# Editing a minibinder against isochorismate pyruvate lyase

The target is isochorismate pyruvate lyase from the Cyanobacteriota/Melainabacteria group.

Target sequence: MTFYRHFTATEWEPKVGYCRALRAENFIYLSGTAPIDEDGNTFAPGDAYAQACRCFEIIRDTLQAMGSGLHQTVRTRMYVTDISQWQAFGKAHQEFFGEHPPVTTMVEVKALIAPDMLIEVEAEAIA

Starting minibinder: DVNETAVFRSGDYVADVDIKQHPDDEDAVRLIILPRGKNVRHQVDMDLSDDLEASVADFVIDMLRAQGIDGVTPEFRN

Predicted starting complex, target first:
């Protein structure tokens, strides 16, 4: 079986031992995607909708690098720090996935890796 | 032991590929794919085959085509 791993040259990928995405056959697994800007800082602090959109944009770009697209996403998991903002996260999710909706989970977690991150998204696709 | 390099080209797209014996599986190879001018790196673990260069070329061309990069040609060196 062929394993195709995509790395984005962050220092954390080799230090922690993970890749951005992995494809085996048609199955594609993405590592948790945080809402980061070009400099690696949290995008749009305090804005749940904008952070979710940023995560989904990164997921879209990663899927394209894996030979896939948002329409082939089968599962999303949204880890959020304030579940009361579910409508903002849900609005962003509908805008990116509404034409080809995956199965999904949204749960509140105590913290994400940076205190101003409101959401992190895990995704899976079948190409 | 497998130790080859290749360059895959299509227009402005250029990627350097190192092809080495897999470190943990004598029946497999590891490709390191470095697209020039991009801050990404791909790693492919695949089985050894009788025509390794053809298998590598077919796989990389198919993956690049799926990424929207067509007309890719390889050049192998030992």

Every structure and outcome here is a model's prediction, not an experimental result.

## Mutant 1

The predicted effect of Arg41Gln, Phe59Met, Met63Gly and Ala66Met on binding is strongly detrimental. No reliable bound structure emerges. In the starting binder, Arg41 lies against target Phe7, while the helix residues Phe59 and Met63 cover target Tyr4. Glycine removes a side chain and tends to loosen helices, which may contribute.

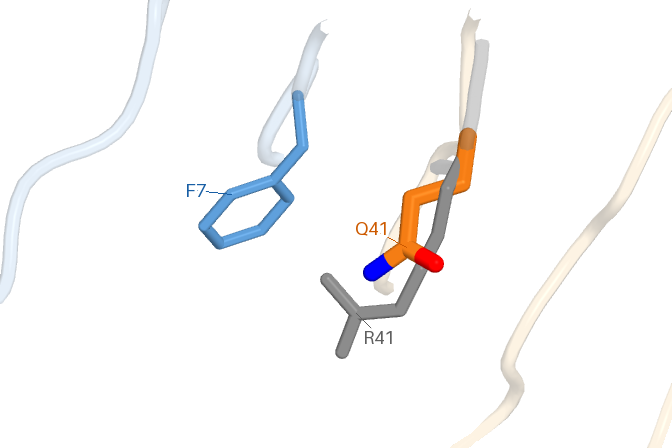
Arg41Gln beside target Phe7, with the old side chain in gray, the new one in orange and the target in blue. These views use one predicted model apiece and draw its polar contacts as dashes; a bond that most other predictions lack is treated as absent in the text.

## Mutant 2

Once Val40Trp, His42Val, Val44Tyr and Met63Glu are in the starting sequence, affinity is expected to be much lower. The model cannot place this binder with any certainty. Its original His42 hydrogen-bonds to target Tyr4 and His6, which a valine side chain cannot do, and the big rings may crowd spots where valines fit.

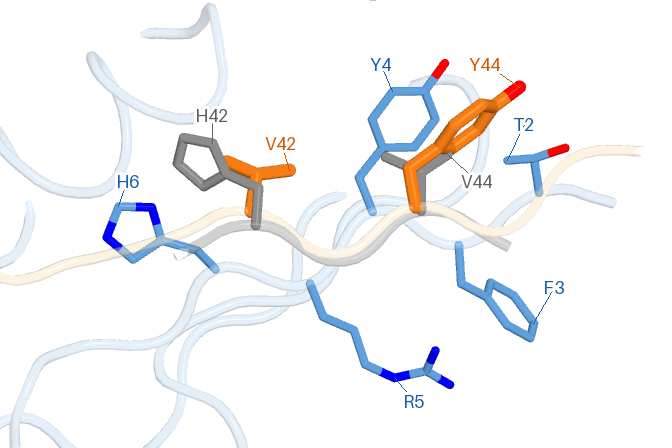
His42Val and Val44Tyr with target residues Thr2 through His6.

## Mutant 3

Modeling suggests that with His42Glu, Val44Met, Asp45Thr and Gln67Trp, the binder loses much of its affinity. With no dependable complex, only the old contacts offer clues. Binder Asp45 forms a salt bridge with target Arg5, and binder Gln67 hydrogen-bonds to target Tyr4. Threonine lacks the charge for the first job, and tryptophan is an awkward shape for the second.

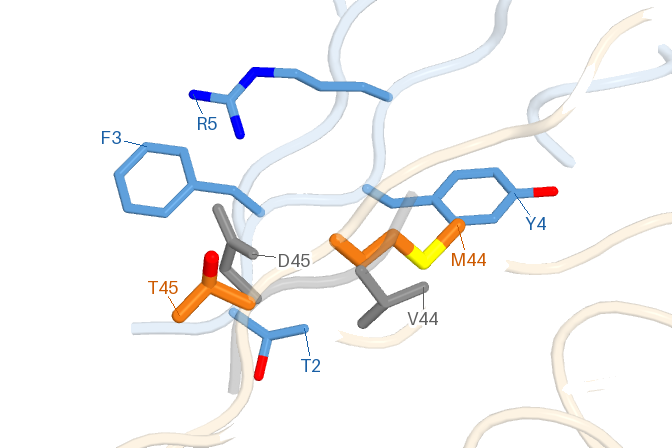
Asp45Thr and Val44Met, overlaid on the earlier pose, with target Thr2, Phe3, Tyr4 and Arg5.

## Mutant 4

For the Asp45Thr and Phe59Leu variant, predicted binding deteriorates sharply. Again, no trustworthy arrangement appears. The binder gives up its charged partner for target Arg5 and an aromatic ring against target Thr2 and Tyr4. Either loss could be responsible.

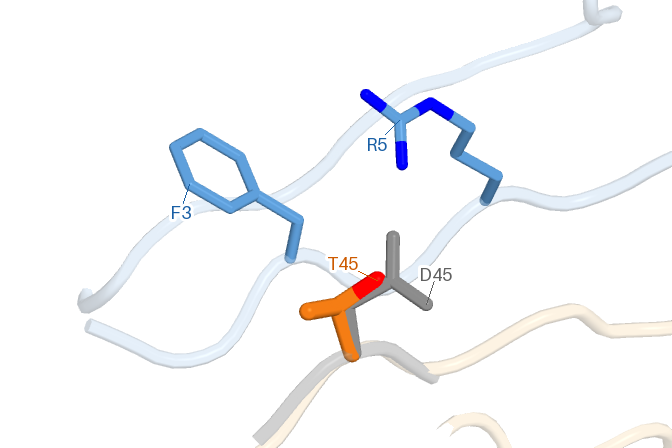
Asp45Thr with target Phe3 and Arg5.

## Mutant 5

The computed effect of Val44Phe and Gln67Tyr is very unfavorable. Both original binder residues touch target Tyr4, the valine from a strand and the glutamine from the helix. Adding rings at both places may overfill the space around it, though the modeled complex is too uncertain to show this.

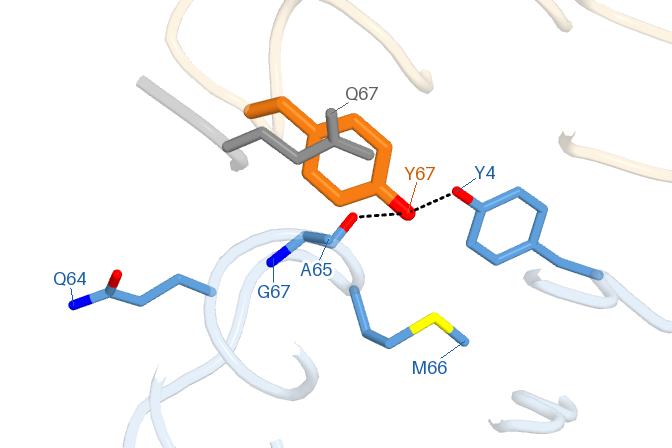
Gln67Tyr with target Tyr4 and the stretch from Gln64 to Gly67.

## Mutant 6

With His42Phe, Gln43Glu, Phe59Asn and Gln67Asn in place, predicted affinity is lower. Binder Phe42 still touches target His6 but loses histidine's hydrogen bonds, and the shorter Asn67 no longer bonds to target Tyr4.

There are gains: binder Asn59 hydrogen-bonds to that tyrosine, and Glu43 leans against target Phe7. They apparently do not make up for the losses, so the starting sequence remains the best design so far.

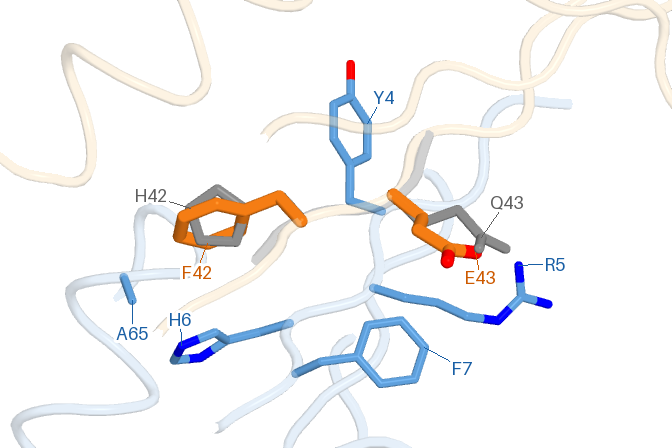
His42Phe and Gln43Glu with target Tyr4, Arg5, His6, Phe7 and Ala65.

## Mutant 7

Modeling indicates that Arg41Leu, Gln43Asn, Met46Ser and Gln67Gly cost the binder much of its affinity. It finds no convincing position on the target. Binder residues 41 and 43 originally pair through their backbones with target Phe7 and Arg5, which the new residues could also do in principle. The more obvious sacrifices are Met46 against target Thr2 and the Gln67 side chain beside target Tyr4 and Ala65.

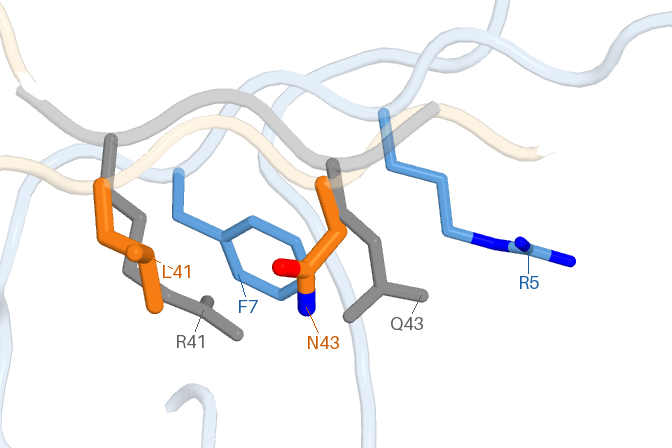
Gln43Asn and Arg41Leu, overlaid on the earlier pose, with target Arg5 and Phe7.

## Mutant 8

For the Arg41His and Met63Gln variant, predicted binding improves. Binder His41 keeps both the backbone hydrogen bond and the side-chain contact with target Phe7. Gln63 stays against target Tyr4 but lets go of target Arg23. Elsewhere, binder Asn39 gains a backbone bond to target Ala9, while binder Ala66 draws away from target Gly67.

The longer strand pairing may explain the gain, as may shedding a positive charge near target Arg5. Neither edit is tested alone. Both are carried forward in the new best design so far.

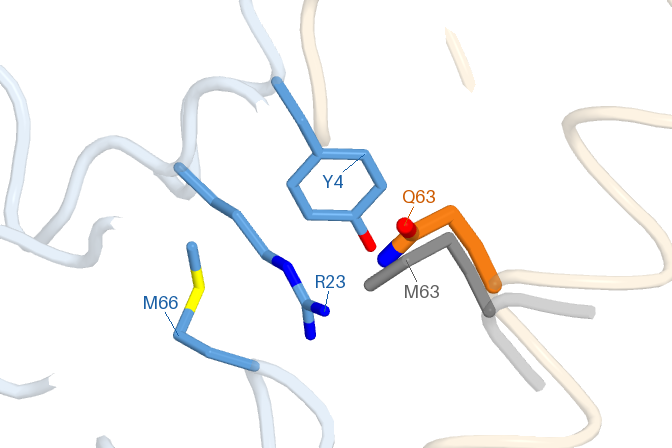
Met63Gln with target Tyr4, Arg23 and Met66.

## Mutant 9

The predicted effect of adding His42Ala and Gln67Ser is detrimental. Binder Ala42 still touches target Tyr4, but the hydrogen bonds to Tyr4 and His6 are gone. Binder Ser67 keeps a bond to the backbone of target Ala65 and loses the one to Tyr4. These small side chains seem to leave the tyrosine short of polar partners.

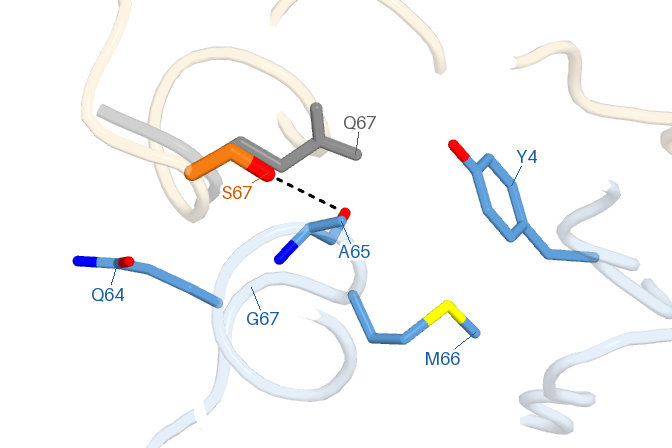
Gln67Ser with target Tyr4, Gln64, Ala65, Met66 and Gly67.

## Mutant 10

Once Gln43Arg and Asp45Met enter the best design so far, computed affinity is far lower. Both positions keep their backbone bonds, and binder Arg43 adds contact with target Phe7. However, Met45 cannot form the salt bridge with target Arg5, and Arg43 puts a positive charge opposite that same arginine. Electrostatics is a plausible cause, even though binder Arg30 no longer sits close to it.

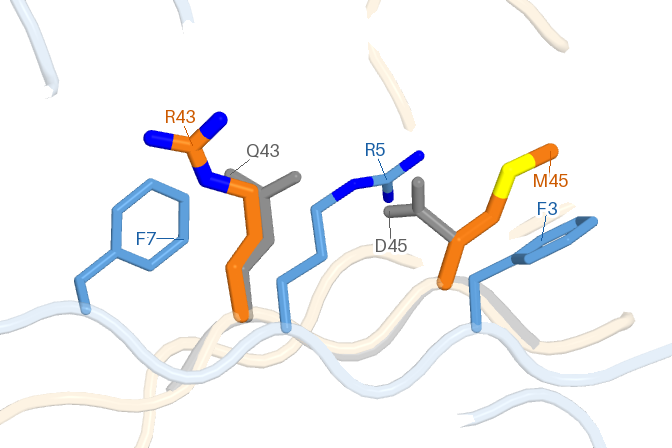
Gln43Arg and Asp45Met with target Phe3, Arg5 and Phe7.

## Mutant 11

Modeling suggests that with Gln43Leu, Val44Ala, Phe59Leu and Ala66Pro, the binder loses a great deal of affinity. No well-defined complex forms. Shrinking binder residues 44 and 59 probably thins the nonpolar cover on target Tyr4. Binder Ala66 only grazes the target, but a proline there could distort the helix that carries Gln63 and Gln67.

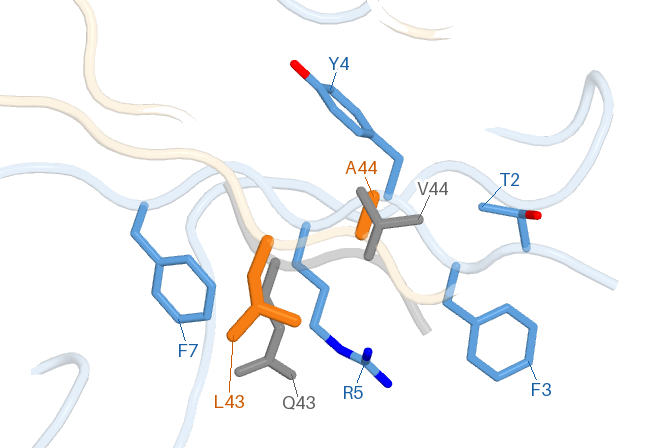
Gln43Leu and Val44Ala with target Thr2 through Arg5, and Phe7.

## Mutant 12

For the variant with His42Asp, Met46Gln, Phe59Tyr and Gln63His, predicted binding deteriorates badly. The placement is too uncertain to read. Aspartate lacks the ring that binder His42 rests against target Tyr4 and His6, and the edits at 46 and 59 add polar groups where greasy side chains meet target Thr2. Their separate effects are unknown.

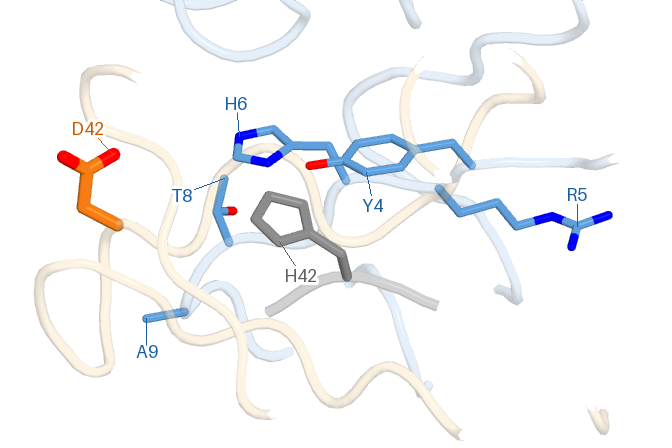
His42Asp, overlaid on the earlier pose, with target Tyr4, Arg5, His6, Thr8 and Ala9.

## Mutant 13

The modeled effect of His41Ile and Asp47Leu on binding is severely detrimental. Binder Ile41 retains the backbone bond to target Phe7 but no longer rests against it, and Leu47 loses aspartate's faint contact with target Met1. Binder Asn39 also drops its backbone bond to target Ala9, and Gln63 leaves target Tyr4. The interface seems to loosen well beyond the edited positions.

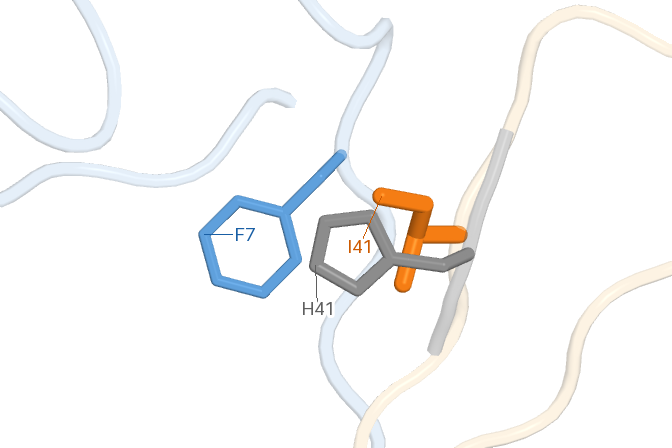
His41Ile beside target Phe7.

## Mutant 14

After Val40Ile, His41Tyr, His42Asn and Gln67Asn, affinity is expected to be much lower. Plenty survives: binder Ile40 touches target His6, Tyr41 contacts target Phe7 and now Ala9, and Asn42 keeps histidine's hydrogen bonds. Yet Asn42 no longer lies snugly against His6, Asn67 misses the bond to target Tyr4, and binder Asn39 parts from Ala9. Preserving the hydrogen bonds at 42 is evidently not enough here.

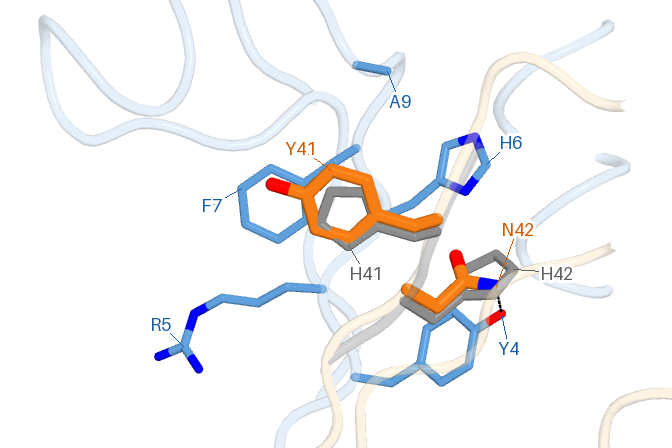
His42Asn and His41Tyr with target Tyr4 through Phe7, and Ala9.

## Mutant 15

Modeling points to a large loss of affinity upon His42Tyr and Gln63Phe. It offers no credible bound structure. Both original binder residues sit against target Tyr4, and bulkier rings may not fit there. Tyrosine also cannot reproduce the hydrogen-bonding geometry of histidine.

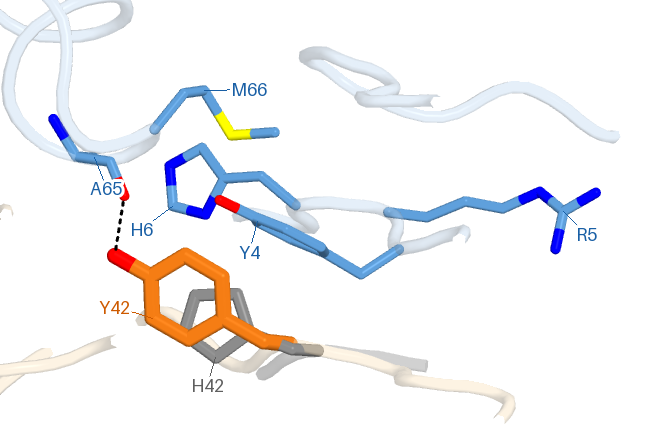
His42Tyr with target Tyr4, Arg5, His6, Ala65 and Met66.

## Mutant 16

For the Val40Asp and Ala66Ile variant, predicted binding deteriorates steeply. The binder shifts on the target. Its Asp40 trades valine's contact with target His6 for a salt bridge with target Arg5, and its Ile66 meets target Pro14. Meanwhile, binder Asn39 loses its backbone bond to target Ala9, and Met46 leaves target Thr2. The new salt bridge seems a poor exchange for the hold at both ends of the strand.

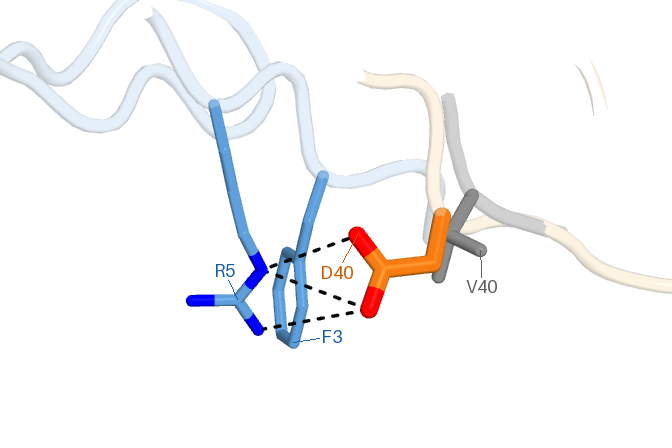
Val40Asp with target Phe3 and Arg5, the old binder overlaid on the new pose.

## Mutant 17

The predicted effect of Asp18Ser, Asn39Asp, Gln43Glu and Gln67Glu on binding is favorable. Binder position 18 has no lasting target contact before or after. Asp39 keeps the backbone bond to target Ala9, though with less contact otherwise. Glu43 keeps its backbone bond to target Arg5 and adds contact with target Phe7. Glu67, as long as glutamine, preserves the hydrogen bond to target Tyr4 but gives up the one to the backbone of target Ala65.

Extra negative charge near the target's arginines may help, although the edited residues form no new salt bridge. Gln43Glu also appears in mutant 6, which fares worse, so it is no guarantee by itself. All four edits are kept.

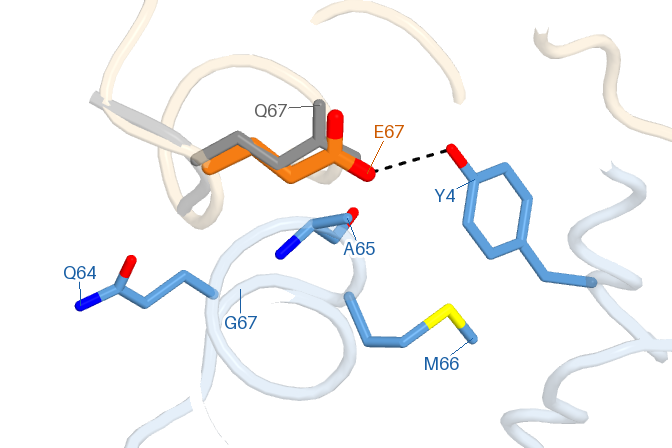
Gln67Glu with target Tyr4 and residues Gln64 through Gly67.

## What this target wants

The best design overall is mutant 17, which combines Asp18Ser, Asn39Asp, Arg41His, Gln43Glu, Met63Gln and Gln67Glu. It is predicted to bind far better than the start, through a confidently modeled interface.

Final minibinder: DVNETAVFRSGDYVADVSIKQHPDDEDAVRLIILPRGKDVHHEVDMDLSDDLEASVADFVIDQLRAEGIDGVTPEFRN

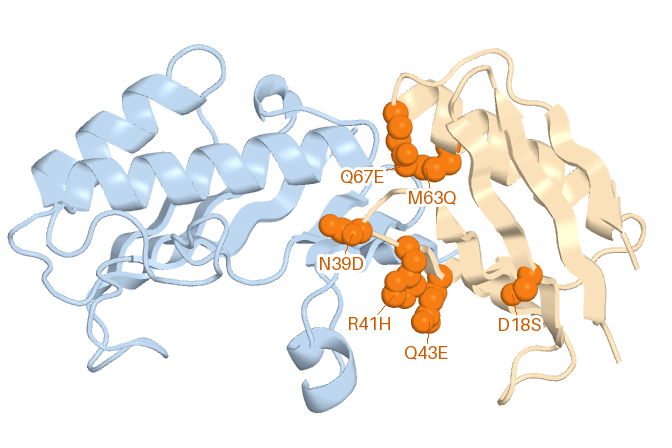
The final complex, with the target in pale blue, the binder in pale orange and the side chains that differ from the start as orange spheres.

Every mutant combines edits, so preferences at single positions are inferences. The predictions favor a binder strand that runs along the target's first nine residues, with binder 39, 41, 43 and 45 bonding backbone to backbone with target Ala9, Phe7, Arg5 and Phe3. Along it, they favor histidine at 41 against target Phe7, glutamate at 43, and aspartate at 45 for the salt bridge with target Arg5. Nonpolar Val40 and Met46 cover target His6 and Thr2.

Target Tyr4 is the hub. The favored binder surrounds it with compact Val44, aromatic Phe59 and Gln63, which in the final model also bonds to the backbone of target Met66. Binder His42 supplies both a ring and hydrogen bonds to Tyr4 and His6, and every mutant that replaces it fares worse. Position 67 appears to need a polar side chain long enough to bond to the tyrosine, such as glutamine or glutamate.

The predictions argue against removing the charge at 45, adding positive charge opposite target Arg5, crowding or hollowing out the space around target Tyr4, putting glycine or proline in the binder's helix, and chasing new contacts that pull the paired strands apart.